# A minibinder against a Vibrio DUF600 domain-containing protein

The target, a DUF600 domain-containing protein from Vibrio: MTDDQKIYAEIGKSLWNIMPDMAYEIYFYGDIFPKSKGCTINFKLKQDGSISGFKFGETPKDVTRLILSKAELLQKTEPYKKEPWTHFKATLTEAGKFKMDFAYIPEDDSWPGLFMKRVSELSLEEAEEKYIPEEEWKKCVDKYGS

The starting design, an 84-residue minibinder: MENLYIKVKKLKKELDLEGDALEVINEAIYYAFRGMMSGKEEREYLEEFLENAENVLEYDDELSPEARKVVKMIKKLIEEELSK

Predicted complex (target, then binder):
């Protein structure tokens, strides 16, 4: 097994060990920069397909720190070393299927910032229905161009 | 939730955080992110977030003083959103 394949297996095992019985998919969203690492864990629930996760402050820090450290090692390994991604998403299904996706996102935009791009696609009326202030909606429109 | 995310991200840029304080604010940013994705009613999600922040302040004995200050700031931002 190659070094990168060992890392994938370790991340997958860690996610498997914490996946709740009521979930059919678990997701790890991560970002890695020289002085900052962040992450979250989301679940898709069997009951209705909704997104859930751990309560704020209750995410298993030993698991998230381990996954982030393994991802950082992967980032510095061939083939990623020459142009390192900054963001990753690990997905594990109930059936044991593992997938890892990578992205090159500036630190200021991060995973949540890409979601804010979708705000630029709303009409003002739609943004108001979502309680998004008009000034923030306009900033998104100006930044992402819809 | 988008407004809370904007405010917490701005707070992170204003503070030069390290260690567990940095972990905490990154966790809060991502918690707001999940709220944007989840489809849960915003007031309900904010009330849960507030309760969780309060529980962290009351029960997490391992937070550094700096991380504790960050959680207090996050709590204030949530309270401001709920007051609207």

The site on the target included strands bearing D31 and S36 through N42, a loop carrying K55 and F56, and helical segments presenting R65, W111, P112 and F115. The binder's second helix lay across these features, its third met the loop, and its first reached toward target D108 and M116. All structures and outcomes described here were predicted by computation, and none was tested experimentally. Each step changed the binder and was compared with the working design, the best one up to that point.

## The edge of the site and the F56 loop

The first step was K13G, in the first helix, where the lysine had formed a salt bridge with target D108. With this change, the complex was predicted to form less readily, and the starting design stayed in place. Glycine made no lasting contact with the target. The lost charge pair was a likely cause, although glycine also tends to weaken a helix.

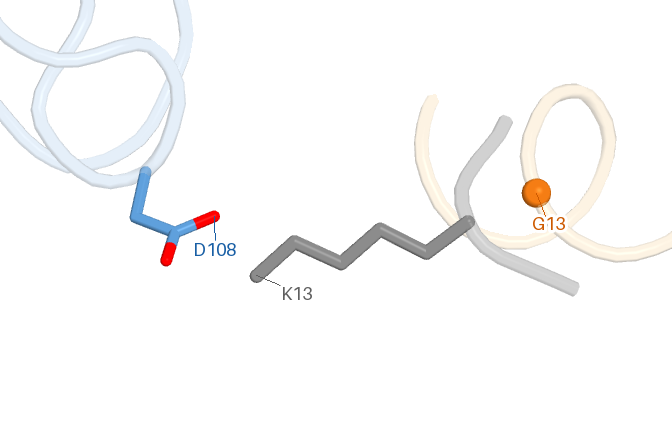
Binder change K13G beside target D108, with the old side chain gray, the new one orange and target residues blue. Dashes in these pictures mark polar contacts in a single prediction; the discussion ignores those that don't recur across predictions.

The next step combined Y31F and M37L in the second helix. The tyrosine had rested against target K55 and F56, and the methionine against target F115. The pair left the modelled stability of the complex about the same and was not kept. Both replacements retained those partners, suggesting that neither the tyrosine hydroxyl nor the methionine sulfur was essential.

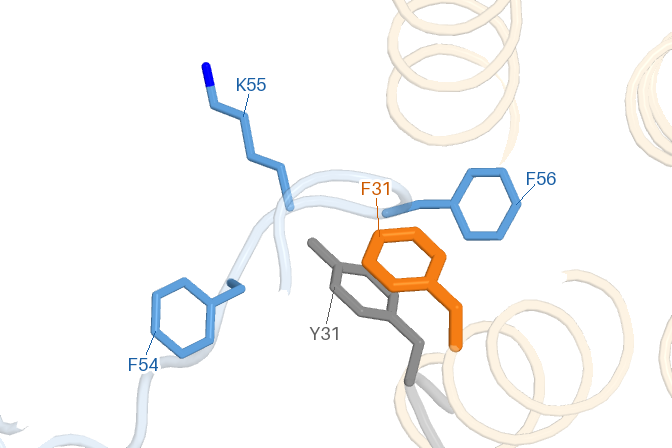
Binder change Y31F with target F54, K55 and F56.

A28E replaced a second-helix alanine that lay against target F56. Its predicted effect on binding was negative, so alanine stayed. The glutamate still touched that ring, while binder R34 lost contact with target I51 and S52. A larger, charged group probably fitted poorly here, since a phenyl ring offers a carboxylate little in exchange for the water it sheds.

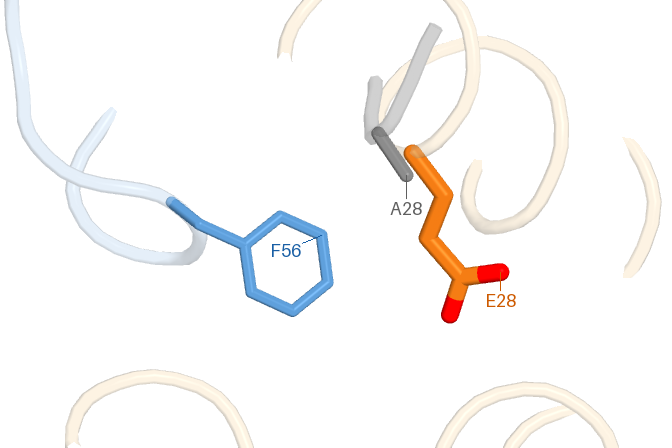
Binder change A28E with target F56.

## Around target F115 and D108

R34N and M36F were tried together in the second helix. The arginine had stretched along target N42, I51, S52 and G53 and hydrogen-bonded to the backbone of target F54; the methionine had touched target F115. Binding was expected to stay level with the working design, which was retained. The asparagine traded the arginine's contacts for a hydrogen bond to target T40, and the phenylalanine met target F115. The new interactions may have offset the losses, or the arginine's long reach may have contributed little.

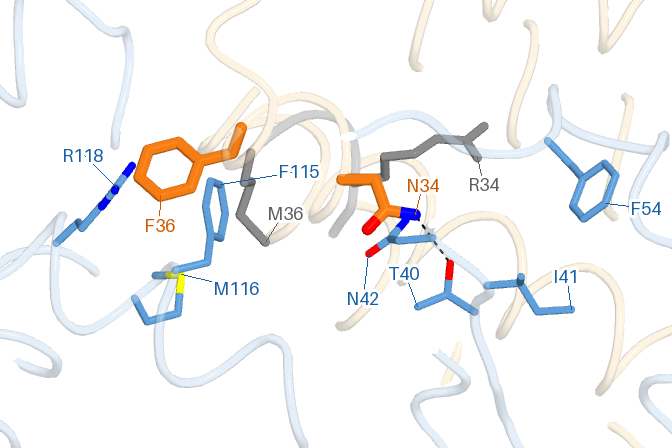
Binder changes R34N and M36F among target T40, N42, F54 and F115.

M36I then altered only the methionine beside target F115. It counted as neutral for predicted binding and was set aside. Isoleucine had no consistent target partner, which implied that the contact from this position was dispensable. Binder R34 again left target I51 and S52, so that loss alone was unlikely to explain the cost of A28E.

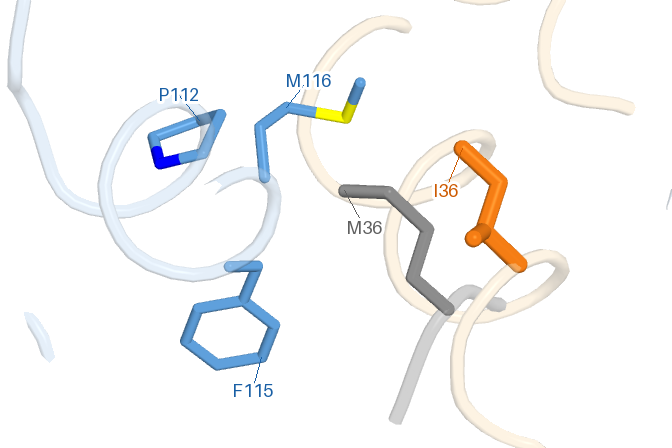
Binder change M36I near target P112, F115 and M116.

The following step paired K9E in the first helix with F49Y in the third. The lysine had lain against target D108 and hydrogen-bonded to its backbone, and the phenylalanine had touched target F56. Judged against the working design, the pair conferred greatly diminished predicted binding and was rejected. The glutamate only grazed target P112, binder Y5 lost its hold on target P112 and G113, and the new tyrosine stayed on target F56. Repulsion from the acidic target residues D108 and D109 was plausible, but the added hydroxyl could also have been costly.

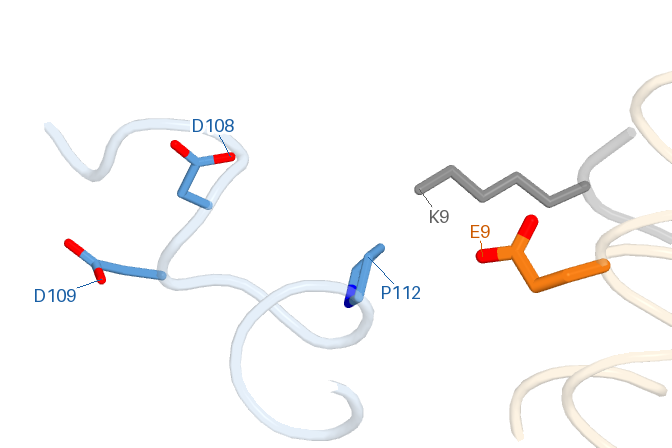
Binder change K9E near target D108, D109 and P112.

M37Q put an amide in place of a second-helix methionine that leaned on target F115. The complex was predicted to form about as readily as before, and methionine was kept. Glutamine preserved that contact and added a hydrogen bond to target N42. The bond may merely have replaced those that both amides could make with water.

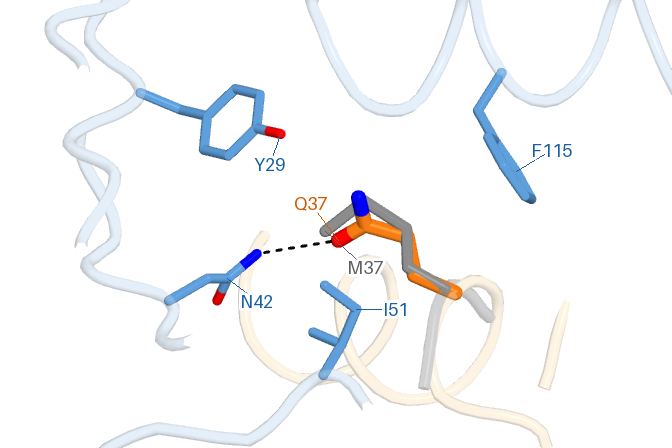
Binder change M37Q among target Y29, N42, I51 and F115.

## The second helix and its neighbors

Y31H exchanged the tyrosine lying against target K55 and F56 for a smaller ring. This left the computed stability of the complex essentially unchanged, and it was not adopted. Histidine held the same partners, and binder M37 gained a contact with target Y29. Taken with the earlier phenylalanine variant, the result suggested that several kinds of flat ring could serve here.

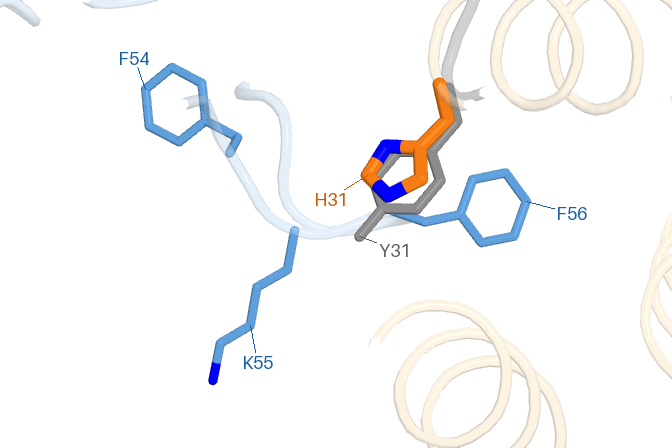
Binder change Y31H with target F54, K55 and F56.

Y30F removed the hydroxyl from the adjacent tyrosine, which had hydrogen-bonded to target D31 and nestled among target G38, C39, T40, W111 and P112. The predicted effect on binding was strongly negative, and tyrosine remained. Phenylalanine touched only target T40, and binder Y5 and K9 lost their hydrogen bonds to the target backbone. The hydroxyl apparently seated the whole ring, so its removal cost packing as well as a polar bond.

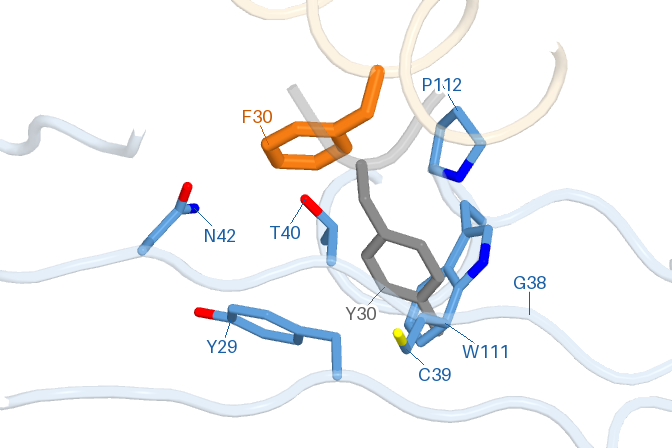
Binder change Y30F among target G38, C39, T40, W111 and P112.

E27V and R34P came next, both in the second helix. The glutamate had touched target F56 and hydrogen-bonded to the backbone of target G57, while the arginine had engaged target N42 and I51 through F54. Binding was expected to fall far below that of the working design, and the pair was discarded. The variant could not be placed reliably on the target, leaving no new contacts to interpret. Proline lacks the backbone NH that a helix uses and may have distorted this one, though the valine could have shared the blame.

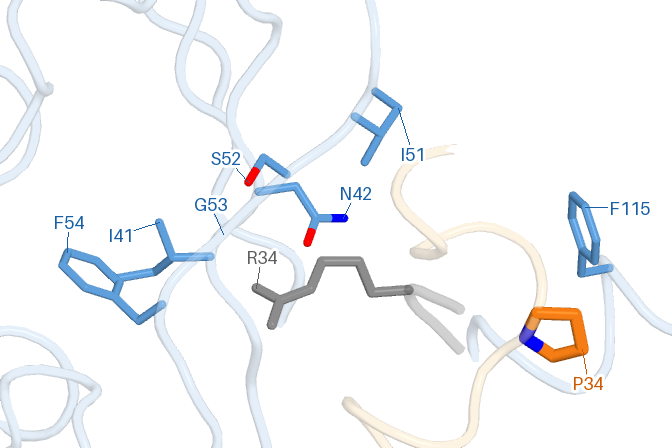
Binder change R34P, with the variant laid onto the earlier design's pose, near target N42, I51, S52, G53 and F54.

E27L, made alone, replaced the same glutamate at target F56 and G57. It was a heavy loser for predicted binding and was dropped. Leucine still met target F56, but the hydrogen bond was gone and the binder shifted on the site. Nonpolar contact alone seemed insufficient: glutamate could both lie against the ring and fasten to the loop's backbone, a bond that neither a leucine nor a valine side chain could supply.

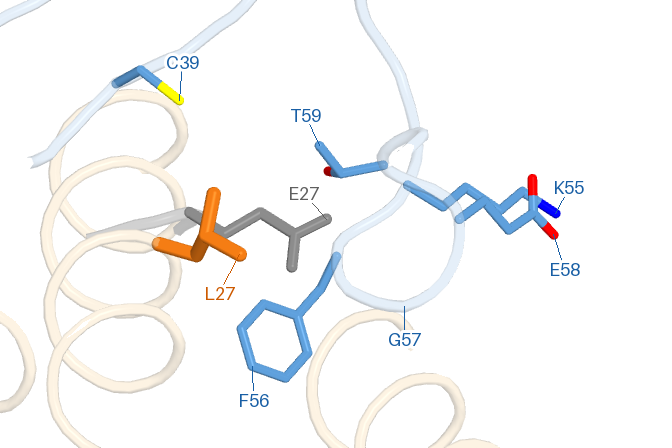
Binder change E27L beside target C39 and the loop from K55 to T59.

K12E in the first helix was then combined with L22M in the second. The lysine had only brushed target S36, whereas the leucine had rested against it. Relative to the working design, the pair conferred no appreciable change in predicted binding and was not carried forward. Neither new residue held a target contact. The binder also lost polar links to target D108 and S36, while its E48 gained a salt bridge with target K55, perhaps in compensation.

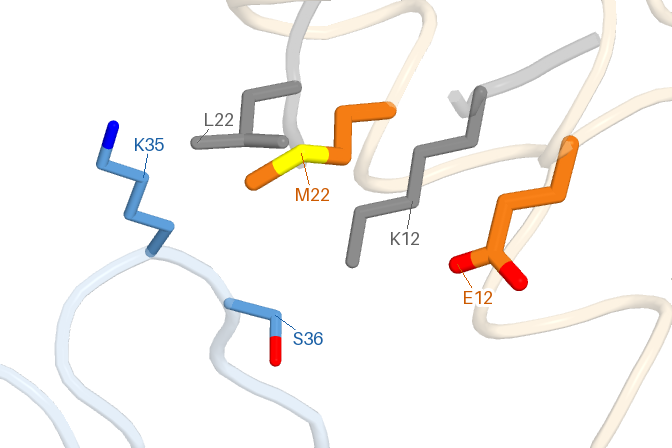
Binder changes L22M and K12E near target K35 and S36.

E23P replaced a second-helix glutamate that had formed a salt bridge with target R65. The complex was predicted to form far less readily, so glutamate stayed. No dependable bound arrangement emerged. Proline removed the charge and may also have disturbed the helix, and the two effects could not be separated.

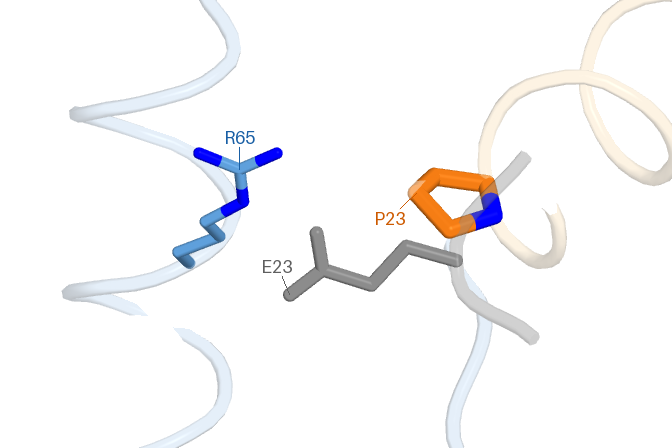
Binder change E23P with target R65.

In the neighboring third helix, F49N replaced the ring that lay against target F56. The change destabilized the modelled complex and was rejected. Asparagine made no persistent contact, binder A28 also parted from target F56, and binder R34 left target I51 and S52. The binder's phenylalanine probably helped to form a nonpolar cradle for the target's ring, which a short polar side chain could not maintain.

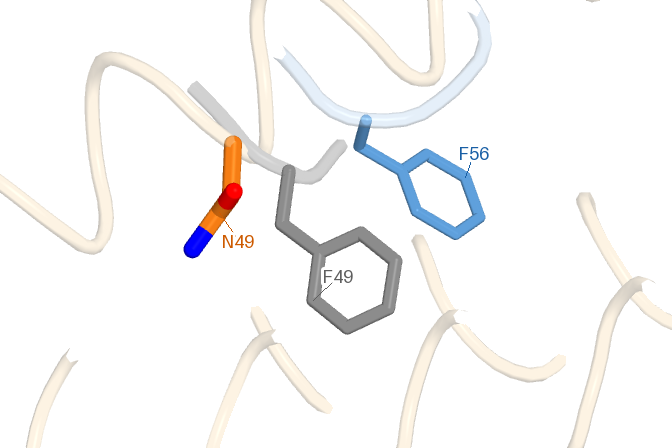
Binder change F49N with target F56.

Y30F reappeared alongside E42D in the third helix. The tyrosine had bonded to target D31 and packed between the strands and target W111 and P112; the glutamate had no regular target partner. The computed effect on binding was again strongly negative, and neither change was kept. The binder shifted, the phenylalanine reached only target T40 and P112, and the aspartate remained unengaged. Since Y30F alone had caused a large loss, the missing hydroxyl was the simplest explanation.

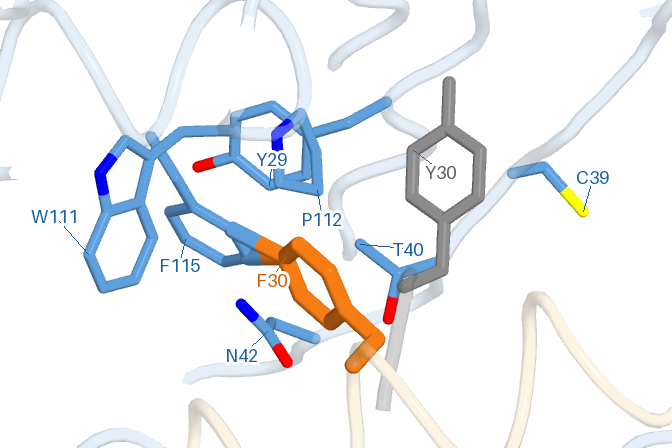
Binder change Y30F among target C39, T40, W111, P112 and F115.

## Target S36 and the flanks of the interface

K9R in the first helix was paired with L22D in the second. The lysine had contacted target D108 and bonded to its backbone, and the leucine had lain against target S36. With this variant, binding was expected to increase, and it became the working design. The aspartate stayed against target S36 and hydrogen-bonded both to it and to the backbone of target K37. The arginine only skimmed target E107, D108, S110, P112 and G113, while binder V24 gained a contact with target F56. Aspartate plausibly suited this polar stretch of strand better than leucine, but neither change was tried alone, so the credit belonged to the pair.

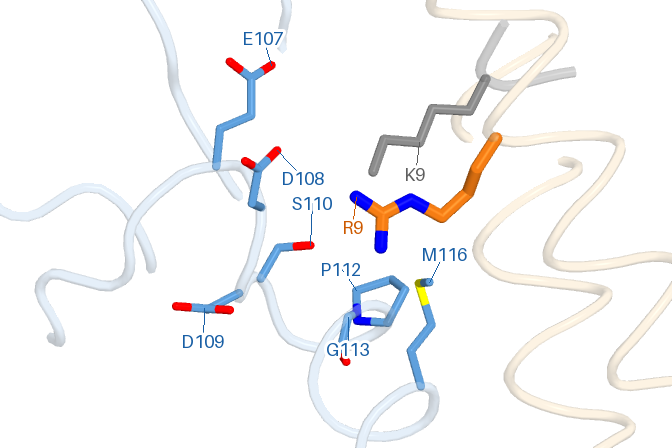
Binder change K9R near target E107, D108, S110, P112 and G113.

On that new background, E2Y in the first helix accompanied A53H in the third. The glutamate had touched target F115 and I132, and the alanine target F56. The pair was a loser for predicted binding and was set aside. Tyrosine found no steady partner, histidine remained against target F56, and binder N52 lost contact with target K55. Crowding beside the loop would have echoed A28E, but the contacts lost at binder position 2 offered another explanation.

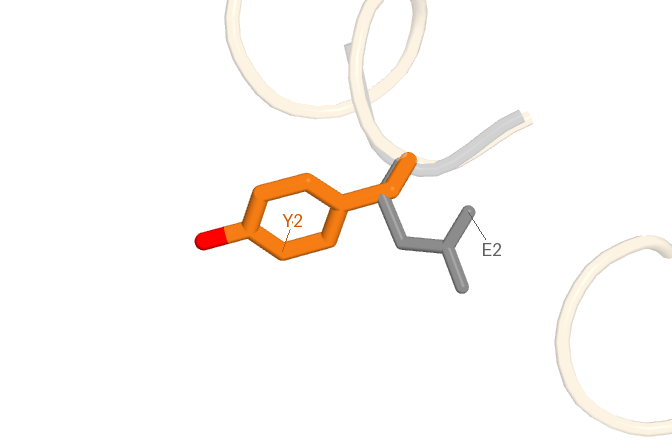
Binder change E2Y, with the old binder laid onto the new pose and no target residue close enough to be drawn.

K84S altered the binder's C-terminal residue, which sat in a loop without any sustained target contact. Judged against the working design, it conferred improved predicted binding and was carried forward. Serine made no sustained contact either, so the contacts did not explain the gain.

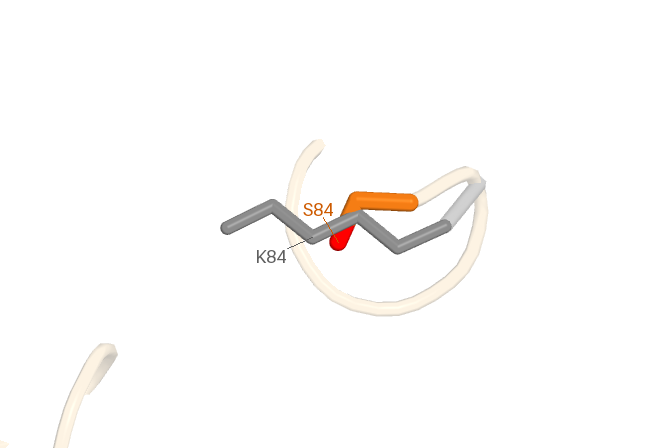
Binder change K84S, with the old binder laid onto the new pose and no target residue near enough to appear.

M37L in the second helix was then joined by V56I in the third. The methionine had rested on target F115 and the valine on target F56. The complex was predicted to form less readily, and the working design stood. Both replacements kept their partners, isoleucine also reached target G57, and binder E27 gained a hydrogen bond to target T59. However, binder Y30 lost target G38 and W111, and binder R34 lost target G53. Extra bulk at the loop may have unsettled the tyrosine. M37L had been tolerated earlier, but with another partner and background, so isoleucine could not be singled out.

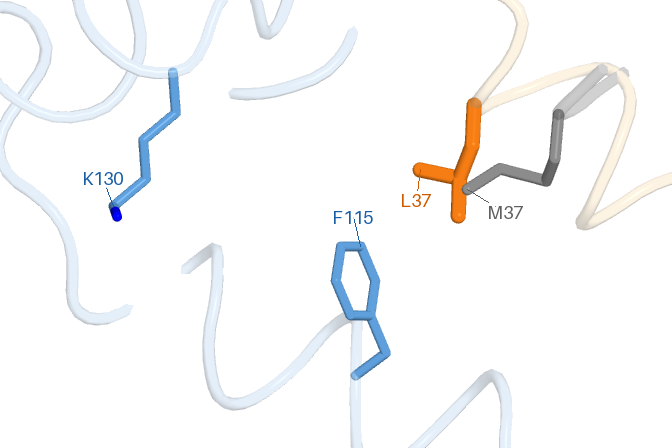
Binder change M37L near target F115 and K130.

## The interface as a whole

The best design overall carried K9R, L22D and K84S. It was predicted to bind far better than the starting design, and its interface was modelled with confidence.

Its sequence: MENLYIKVRKLKKELDLEGDADEVINEAIYYAFRGMMSGKEEREYLEEFLENAENVLEYDDELSPEARKVVKMIKKLIEEELSS

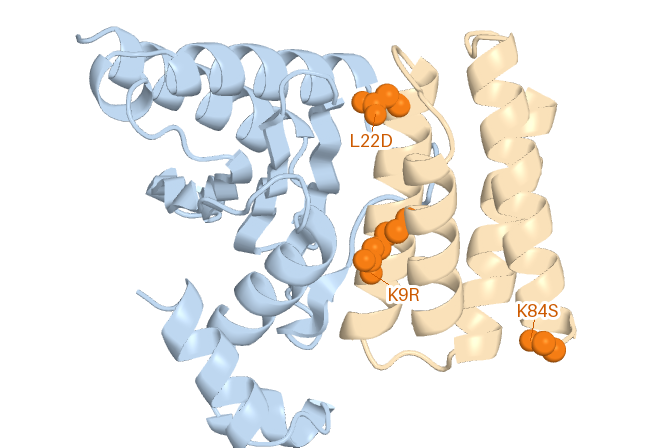
The whole final complex, with the target pale blue, the binder pale orange and the side chains that differ from the start as orange spheres.

The predictions favored a binder whose second helix carried the interface through well-placed polar groups. The clearest preferences were for tyrosine at binder position 30, with its hydroxyl on target D31, and glutamate at position 27, bonded to the backbone of target G57. Binder E23 supplied a charge partner for target R65. Aspartate at binder position 22, facing target S36 and K37, was favored together with arginine at position 9, and serine at position 84 was favored for no evident structural reason.

Around target F56, the predictions favored a close, largely nonpolar fit, with a small alanine at binder position 28 and phenylalanine at 49, supported by binder A53 and V56. There was more latitude at binder position 31, which accepted other rings, and at 36 and 37, near target F115.

The changes to avoid, by these predictions, were removing the hydroxyl of binder Y30, making position 27 nonpolar, replacing binder K13 with glycine, and putting glutamate at 28 or asparagine at 49. Both variants with proline in the second helix also fared very poorly. An acid at binder position 9 and added bulk in the third helix beside target F56 were suspect as well, though only on the evidence of paired changes.